Q: The target is a DUF4879 domain-containing protein from Clostridium, with this sequence: MKNLAKVFSALALALGMFFITPTTQAQAVITAPALSYFEIGGMSEQPDEGYQMFQDNKVETDGTIYVKVQQMGYGNTSIKVNGASRNFQETNREAITEISPKQGRIVVGWNITYKIDNLPKGINNIEFMCIGTSSSRVMRDTAIILKL

The binder is a nanobody that starts as: QVQLVESGGGLVQTGGSLRLSCAASGRTFTTYSFGWFRQAPGKEREFVSSIGRINGFTFYANSVKGRFTISRDNAKNTVYLQMNSLKAEDTAVYYCAARERPGGLPYEPEYYEYWGQGTQVTVSS

Predicted complex (target, then binder):
Amino acid sequence: MKNLAKVFSALALALGMFFITPTTQAQAVITAPALSYFEIGGMSEQPDEGYQMFQDNKVETDGTIYVKVQQMGYGNTSIKVNGASRNFQETNREAITEISPKQGRIVVGWNITYKIDNLPKGINNIEFMCIGTSSSRVMRDTAIILKL
Amino acid sequence: QVQLVESGGGLVQTGGSLRLSCAASGRTFTTYSFGWFRQAPGKEREFVSSIGRINGFTFYANSVKGRFTISRDNAKNTVYLQMNSLKAEDTAVYYCAARERPGGLPYEPEYYEYWGQGTQVTVSS
């Protein structure tokens, strides 16, 4: 039971183990940085823009938007629009690195672009949720977009 | 809890360059995202540029992209706006603003908690 390998997010493990072929590897050992920051920075109707395109949060096209976020630490993202889960595509990810005295250059975060298709007409309350892979930390950020 | 003081404004000819500075004092600089806004006489305050808490997370109004560059120097607790290829339409009072809490979008002035007093930029022909 006690393979407290920290690959995962395994603290959850302590409480309810179970039932697996023993993994025999000692976990080698670059501990991924914990989730510490998640923020929506901007939105655009065009995939190649690192710039704010929206004045007043209005979208006139076919309901496709590109949302740029910054995330420090490791986590898995989900998106809701008006409270309902929404499919999305990650279209770009630029690593943010630091030099660790013990580990050399490590990835500590990313600037990420997400594409969301088919926003319905009207008000769209978009919620990002990021759940840390090495912790129970949950971070959220939201924005409101009016699709014309 | 943070005070912002802009400097570097002045009179400049069309096509010229100017660098604005926003010195922040008070609480830890690195917990803030920053924006530059501007207001011309008779107009509403408009978004110019923003920078997140972490380097490289920058956004620009379409009217200034390619000409203006925002940056931050965490060692000096200062945000900069490098303004190149200035036009008469860039004449305005420029304000630095800071926000600590997440949420909202960088062009929305109501999400910024702290504001500087502004510095005048005048672009003449």
């Amino acid at each position: 039971m006690k393979n407290l390998a920290k690959v995962f997010s395994a603290l959850a493990l302590a409480l309810g183990m179970f039932f697996i072929t023993p993994t025999t590897q000692a976990q080698a050992v670059i501990t991924a940085p914990a989730l510490s920051y998640f923020e929506i920075g901007g939105m655009s109707e065009q995939p190649d823009e690192g710039y704010q395109m929206f004045q007043d949060n209005k979208v006139e096209t076919d309901g496709t938007i590109y949302v740029k976020v910054q995330q420090m630490g490791y986590g898995n993202t989900s998106i809701k629009v008006n409270g309902a889960s929404r499919n999305f595509q990650e279209t770009n990810r630029e690593a943010i690195t630091e030099i660790s005295p013990k580990q050399g250059r490590i990835v500590v975060g990313w600037n990420i672009t997400y594409k969301i298709d088919n926003l319905p007409k009207g008000i769209n309350n978009i919620e990002f949720m990021c759940i840390g892979t090495s912790s129970s930390r949950v971070m959220r950020d939201t924005a409101i977009i009016l699709k014309l | 809890q943070v005070q912002l003081v802009e400097s570097g404004g002045g009179l400049v000819q069309t096509g010229g360059s100017l660098r604005l500075s926003c010195a922040a004092s008070g609480r830890t600089f690195t917990t803030y995202s920053f924006g530059w806004f501007r207001q011309a006489p008779g107009k509403e305050r408009e978004f110019v540029s923003s920078i997140g808490r972490i380097n490289g997370f920058t956004f620009y109004a379409n009217s200034v992209k390619g000409r203006f560059t925002i940056s931050r120097d965490n060692a000096k607790n200062t945000v900069y706006l490098q303004m190149n290829s200035l036009k008469a339409e860039d004449t305005a009072v420029y304000y630095c603003a800071a926000r600590e809490r997440p949420g909202g979008l960088p062009y929305e002035p109501e999400y910024y908690e702290y504001w500087g007093q502004g510095t005048q930029v005048t672009v003449s022909s």

How does it sit on the target?

A: It rests on the target's strands through two loops. In CDR2, Arg53 and Ile54 lie against target Tyr37, with Ile54 also reaching target Gln70 and Met72. Binder Phe57 and Phe59 cover the area around target Gly41 and Lys68. In CDR3, Arg99 forms a salt bridge with target Glu39, Leu105 meets target Ala143, and Tyr107 and Glu108 hydrogen-bond to target Asn57.

Numbering runs sequentially along each chain and follows no antibody scheme. All structures and binding outcomes here are computational estimates, and none has been measured.

Q: With that as the parent sequence, what happens when the binder has leucine in place of Phe57 and glutamine in place of Tyr107?

A: Predicted binding is much weaker. The Phe57 ring spans target residues from Ile40 and Gly41 across to Gln70 and Asn111, while Tyr107 leans on and bonds to target Asn57. Losing both rings may remove too much contact surface, but the variant cannot be placed reliably.

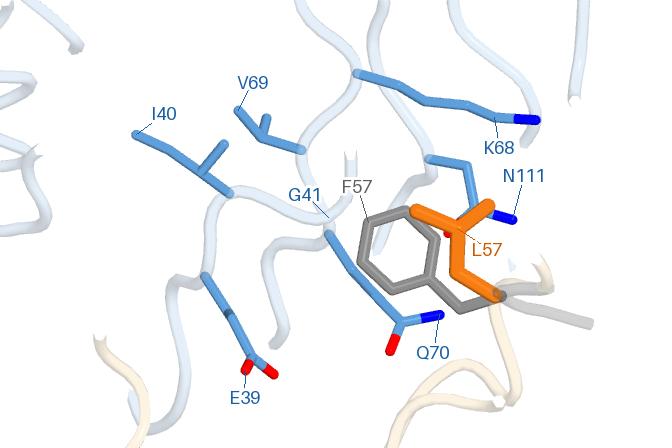
Leucine in place of Phe57, overlaid on the parent pose near target Gly41, Lys68 and Gln70, with the old side chain gray, the new one orange and target residues blue. Only one of the repeated predictions is pictured each time, with dashes for its possible hydrogen bonds; only those that persist from model to model count as bonds in the text.

Q: What about threonine in place of Ile54 and glutamate in place of Tyr107?

A: The pair is predicted to be damaging. Threonine offers less nonpolar surface for target Tyr37 and Met72, and glutamate substitutes a charge for the ring beside target Asn57. Either could matter, and the new contacts are uncertain.

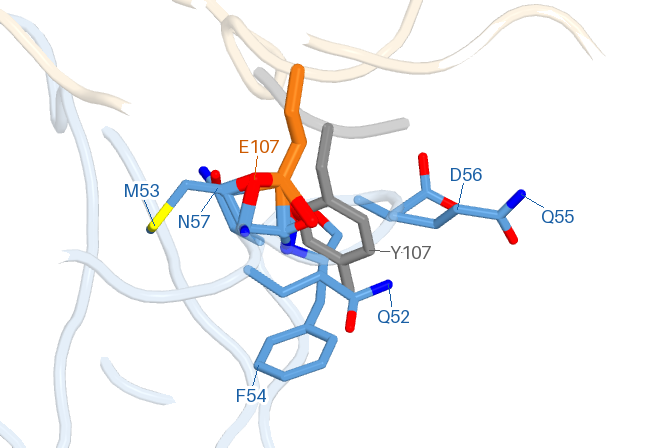
Glutamate in place of Tyr107, near target Met53, Gln55 and Asn57.

Q: And tyrosine in place of Ile54, with alanine in place of Pro106?

A: This is predicted to be highly advantageous, and it becomes the parent sequence. Tyr54 keeps isoleucine's contacts with target Tyr37, Gln70 and Met72 and adds a backbone hydrogen bond to Gln70. Where Pro106 simply rests on target Gly41, Ala106 bonds to it backbone to backbone, plausibly because alanine has the amide hydrogen that proline lacks.

The backbones of binder Asn55 and Gly56 also gain bonds to target Asn111, although binder Gly103 and Glu108 lose their bonds to the target. Neither replacement can be credited alone.

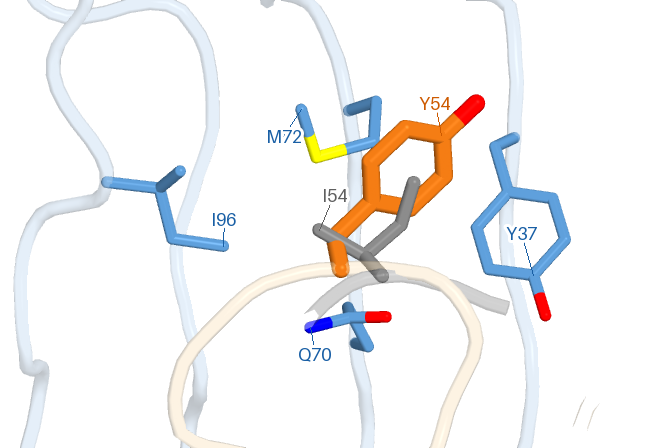
Tyrosine in place of Ile54, beside target Tyr37, Gln70 and Met72.

Q: What follows from phenylalanine in place of Tyr54 and alanine in place of Asn55?

A: Predicted binding is stronger, so both replacements join the parent sequence. The ring keeps the same neighbors, and position 55 still bonds to target Gln70 and Asn111 through its backbone. The hydroxyl and side-chain amide therefore seem dispensable, though the contacts do not explain the gain.

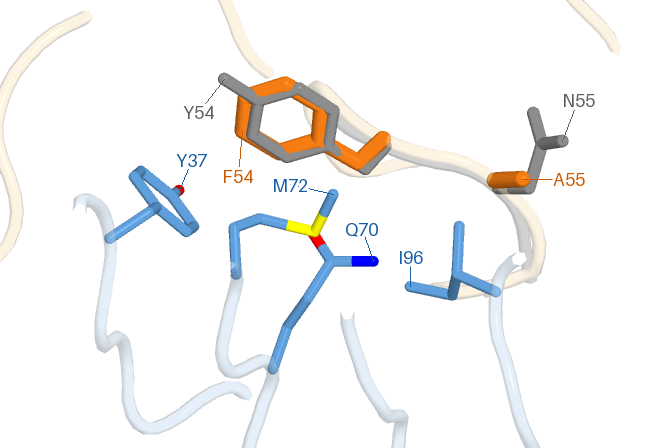
Phenylalanine in place of Tyr54 and alanine in place of Asn55, with target Tyr37, Gln70, Met72 and Ile96.

Q: How does the binder fare with aspartate in place of Ser33 and histidine in place of Phe57?

A: That trial is predicted to be severely damaging, and it yields no dependable structure of the complex. Ser33, in CDR1, only grazes target Glu39, so aspartate could bring like charges together. Histidine is also smaller and more polar than the ring covering target Gly41 and Val69.

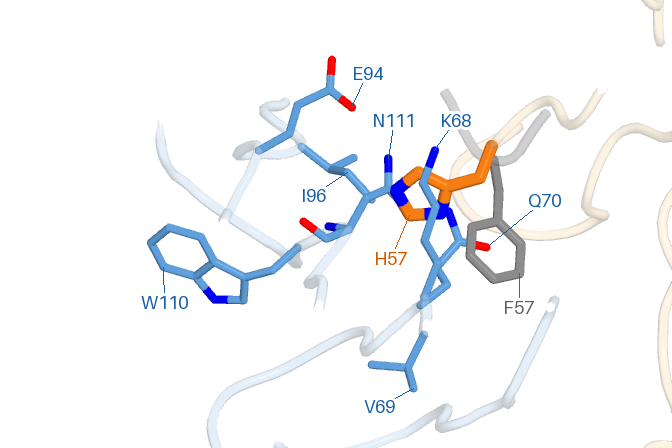
Histidine in place of Phe57, superimposed on the parent pose near target Lys68, Val69 and Gln70.

Q: Suppose it has tyrosine in place of Phe54 and glycine in place of Ala55?

A: Binding is predicted to be far weaker. The ring retains its neighbors, but positions 54 and 55 lose their backbone bonds to the target, and binder Tyr107 loses its bond to target Met43. Since an earlier parent sequence makes those CDR2 bonds with Tyr54, glycine's flexibility is a plausible cause, though it is not isolated here.

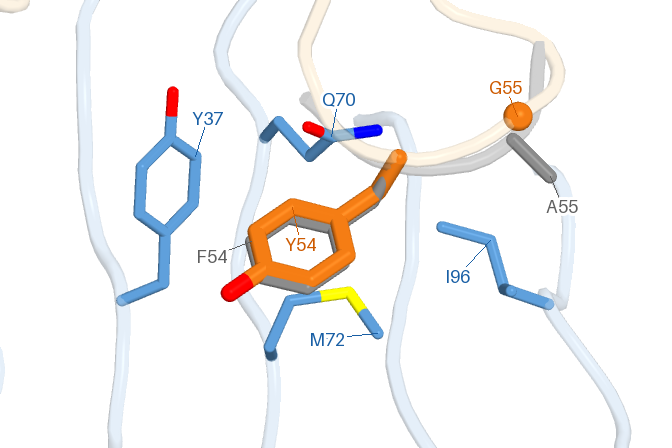
Tyrosine in place of Phe54 and glycine in place of Ala55, by target Tyr37, Gln70 and Ile96.

Q: What does leucine in place of both Phe57 and Phe59 do?

A: It makes predicted binding much weaker and leaves the binder's placement unresolved. Both parent rings lie over target Gly41, and Phe59 also covers target Gly42. Glycines leave a strand's backbone exposed, and a flat ring probably fits that surface better than branched leucine.

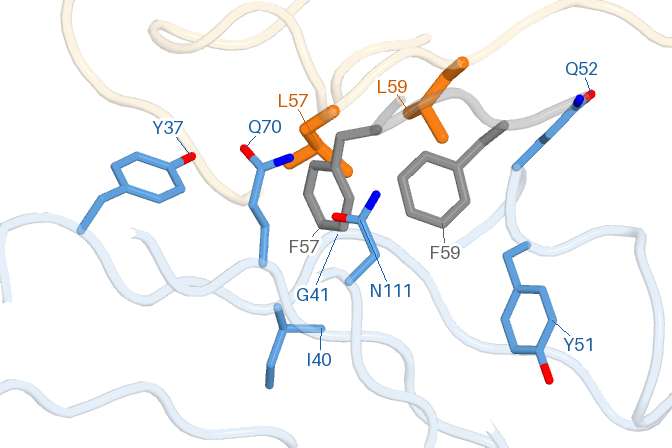
Leucine in place of Phe57 and Phe59, with target Ile40, Gly41, Tyr51 and Gln70.

Q: In CDR3, what about lysine in place of Gly104 and serine in place of Pro109?

A: Predicted binding is weaker. Lysine, like the glycine, only brushes target Ile40, and serine gives up proline's contact with target Met53. Binder Ala106 and Tyr107 lose their bonds to the target backbone, and a bond from Tyr107 to target Asn57 apparently does not compensate.

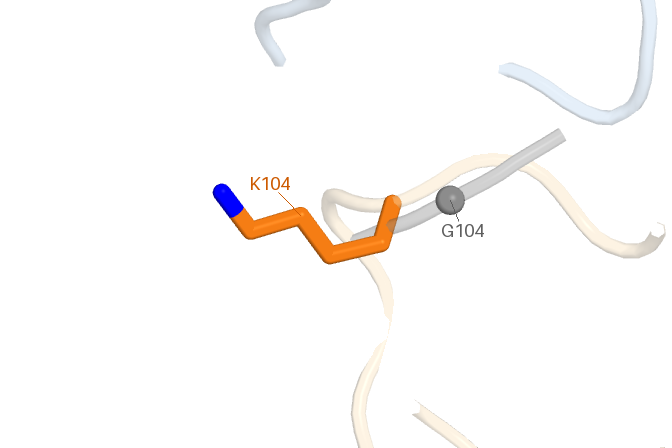
Lysine in place of Gly104, with no target residue near enough to show.

Q: And tyrosine in place of Gly103, with aspartate in place of Gly104?

A: Together they are predicted to be very damaging. These glycines make only glancing contact, with target Asp141 and Ile40 respectively. They may permit a turn or close approach that larger residues hinder, but there is no trustworthy pose to confirm that.

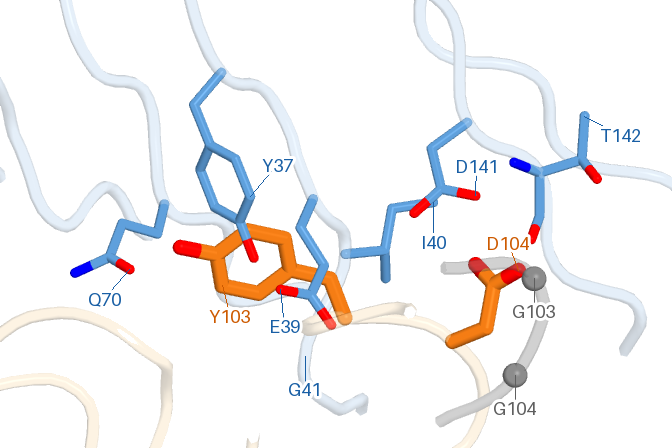
Tyrosine in place of Gly103 and aspartate in place of Gly104, overlaid on the parent pose near target Ile40, Asp141 and Thr142.

Q: What comes of lysine in place of Arg99 and serine in place of Tyr107?

A: The combination is predicted to be advantageous and is carried into the parent sequence. Lysine preserves the salt bridge to target Glu39. Tyr107 lies against target Gly42, Tyr51 and Met53 and bonds to the backbone of target Met43, whereas the small serine touches and hydrogen-bonds to target Gln55.

Binder Lys65 also gains a salt bridge to target Glu49, and binder Pro102 settles against target Glu39. The benefit may thus come from a wider adjustment in fit, and it belongs to the pair.

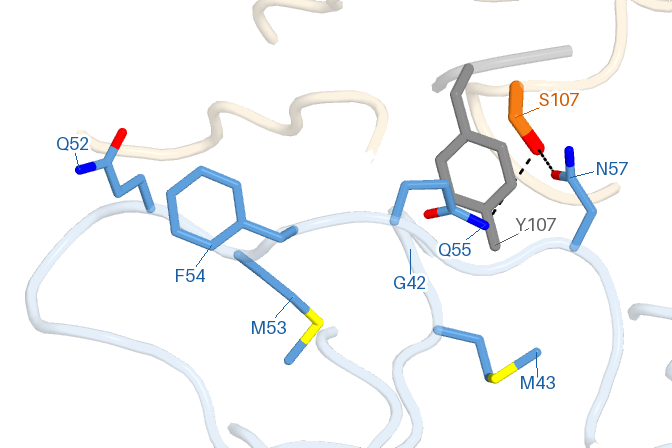
Serine in place of Tyr107, among target Gly42, Met43, Met53 and Gln55.

Q: How about tyrosine in place of Phe54 and isoleucine in place of Phe59?

A: Here predicted binding is weaker. Position 54 keeps its contacts. Ile59 still meets target Gly41, Gly42 and Met53, but exchanges target Lys68 for Gln55. Losing the ring along that lysine may be the cost, although the added hydroxyl at 54 could contribute.

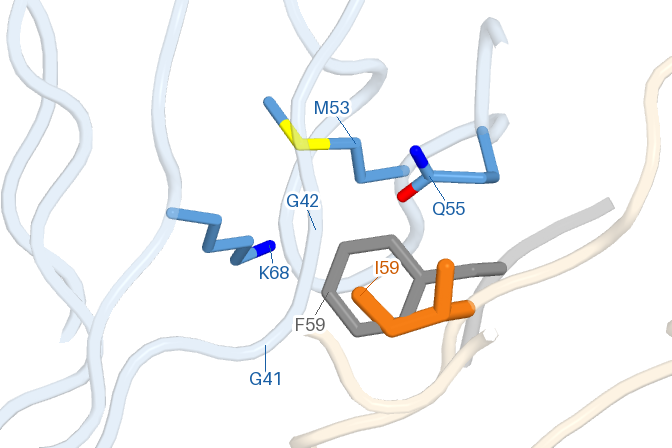
Isoleucine in place of Phe59, near target Gly41, Gly42, Gln55 and Lys68.

Q: What is the effect of isoleucine in place of Phe54 and proline in place of Phe57?

A: It is predicted to be severely damaging, with no clear binding arrangement. The binder loses both rings flanking target Gln70. Proline also constrains the backbone, which could disturb the hydrogen bonds made by binder residues 54 to 56.

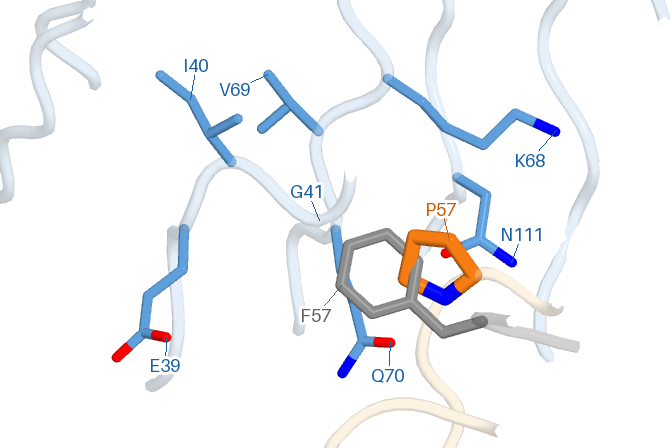
Proline in place of Phe57, with target Ile40, Gly41, Val69 and Gln70.

Q: What if isoleucine in place of Phe54 comes with asparagine in place of Ser107?

A: Predicted binding is again much weaker, and the new contacts cannot be assigned. Isoleucine may cover target Tyr37 and Met72 less well than a ring, while asparagine may not fit serine's spot against target Gln55. Its appearance in both trials makes Ile54 a suspect without isolating it.

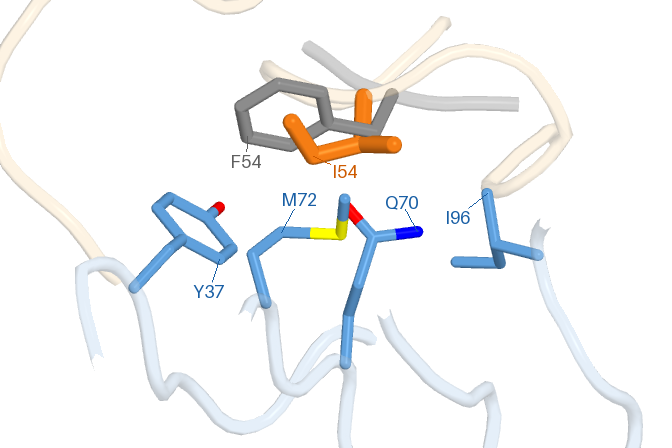
Isoleucine in place of Phe54, beside target Tyr37, Gln70 and Met72.

Q: And isoleucine in place of Phe57, with leucine in place of Phe59?

A: These replacements are predicted to be highly damaging, and no reliable pose emerges. Both remain hydrophobic, which suggests that the surface around target Gly41 and Lys68 needs the breadth and flatness of the parent rings as well.

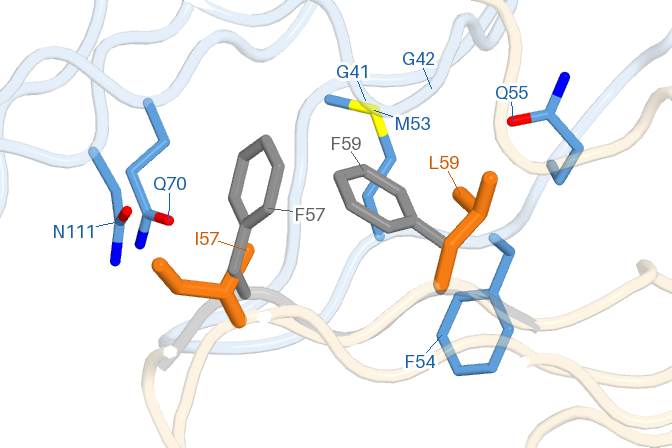
Isoleucine in place of Phe57 and leucine in place of Phe59, set on the parent pose near target Gly41, Gly42, Met53 and Gln70.

Q: What happens with tyrosine in place of Phe59 and arginine in place of Gly104?

A: Far weaker binding is predicted. In this parent sequence, Gly104 bonds backbone to backbone with target Thr142, an approach that bulky arginine might obstruct. Tyrosine's hydroxyl might also crowd the Phe59 site by target Met53 and Lys68. Both ideas are tentative because the variant's position is uncertain.

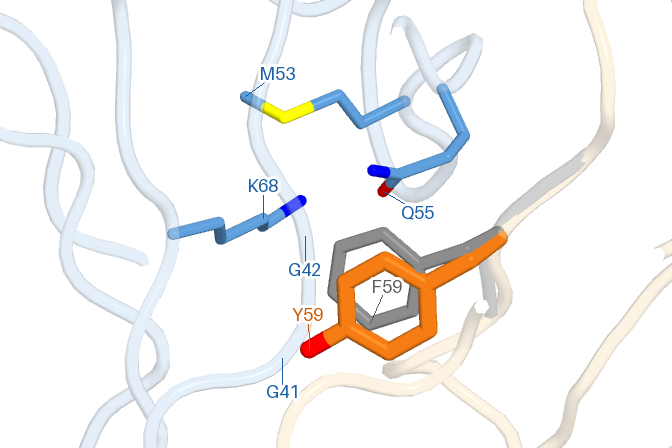
Tyrosine in place of Phe59, overlaid on the parent pose by target Gly42, Met53 and Lys68.

Q: How do histidine in place of Gly56 and arginine in place of Pro102 turn out?

A: They are predicted to be very damaging, leaving no well-defined complex. The Gly56 backbone bonds to target Asn111, and Pro102 rests against target Tyr37 and Glu39. Glycine and proline have unusual backbone preferences, so replacing them may reshape both loops.

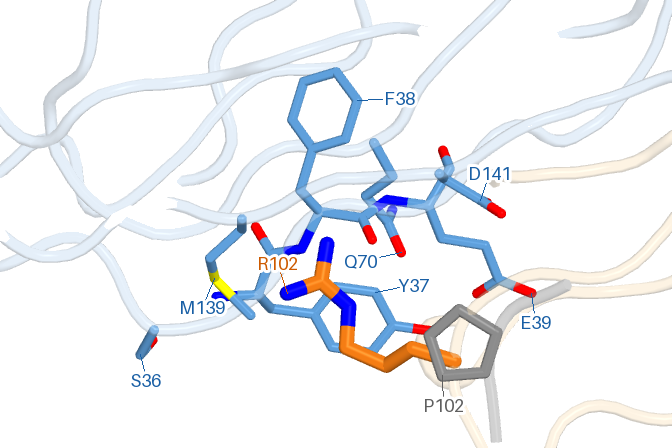
Arginine in place of Pro102, superimposed on the parent pose near target Tyr37, Glu39 and Asp141.

Q: What about threonine in place of Ser33 and phenylalanine in place of Gly103?

A: Predicted binding is much weaker. Ser33 skims target Tyr37 and Glu39, and Gly103 skims target Asp141 and Thr142, yet neither larger residue finds a lasting contact. The salt bridge from binder Lys65 to target Glu49 also disappears, hinting at an indirect effect on fit.

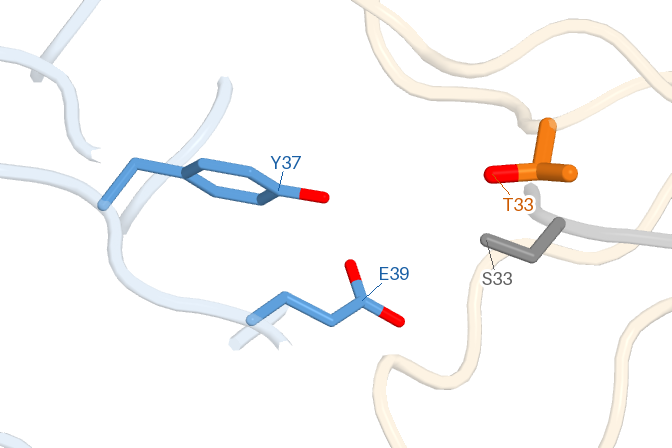
Threonine in place of Ser33, with target Tyr37 and Glu39.

Q: And tyrosine in place of Phe54, with lysine in place of Leu105?

A: This trial is predicted to be severely damaging, and the binder shifts on the target. Leu105 sits against target Gly42, Met43 and Ala143, whereas lysine leaves that patch and only brushes target Met53 and Asn57. Binder positions 54, 104 and 106 lose their backbone bonds to the target. A charge probably suits the nonpolar patch poorly, though tyrosine may share responsibility.

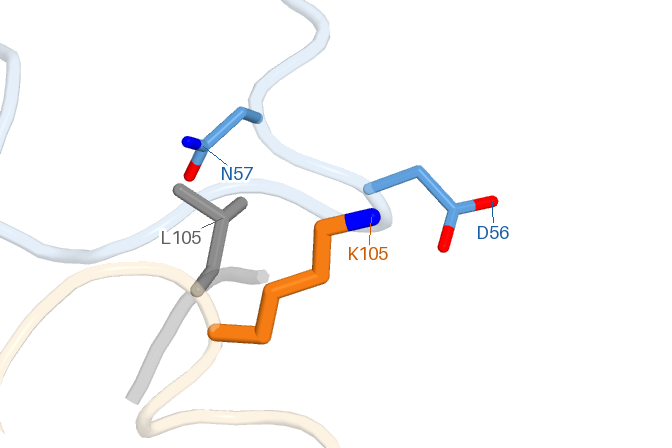
Lysine in place of Leu105, near target Asp56 and Asn57, with the parent binder laid onto the new pose.

Q: Which design comes out best overall?

A: It is the one with phenylalanine in place of Ile54, alanine in place of Asn55, lysine in place of Arg99, alanine in place of Pro106 and serine in place of Tyr107. Its predicted binding is far stronger than the starting design's, and its interface is modelled with confidence.

Its sequence is: QVQLVESGGGLVQTGGSLRLSCAASGRTFTTYSFGWFRQAPGKEREFVSSIGRFAGFTFYANSVKGRFTISRDNAKNTVYLQMNSLKAEDTAVYYCAAKERPGGLASEPEYYEYWGQGTQVTVSS

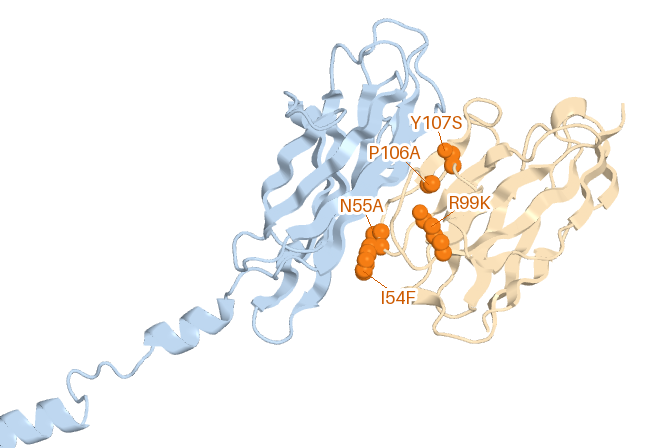
The whole final complex, with the target pale blue, the binder pale orange and side chains that differ from the start as orange spheres.

Q: So what does this target want from a binder?

A: The predictions favor flat aromatic side chains in CDR2: phenylalanine at 54 against target Tyr37, Gln70 and Met72, and at 57 and 59 around target Gly41 and Lys68. They also favor small residues where the backbone makes the bonds, with binder Ala55 and Gly56 reaching target Asn111, Gly104 reaching target Thr142, and Ala106 reaching target Gly41.

Around that core, the favored design has lysine at 99 for target Glu39, proline at 102 by target Tyr37, nonpolar leucine at 105 by target Met43 and Ala143, and small, polar serine at 107 for target Gln55. The framework participates too, with Tyr60 bonding backbone to backbone with target Met53 and Gln55, and Lys65 pairing with target Glu49.

Because the replacements come in pairs, preferences at single positions remain inferences. With that caution, the predictions argue against aliphatic residues at 54, 57 or 59, glycine at 55, a charge at 105, and extra bulk at 33, 56, 103 or 104.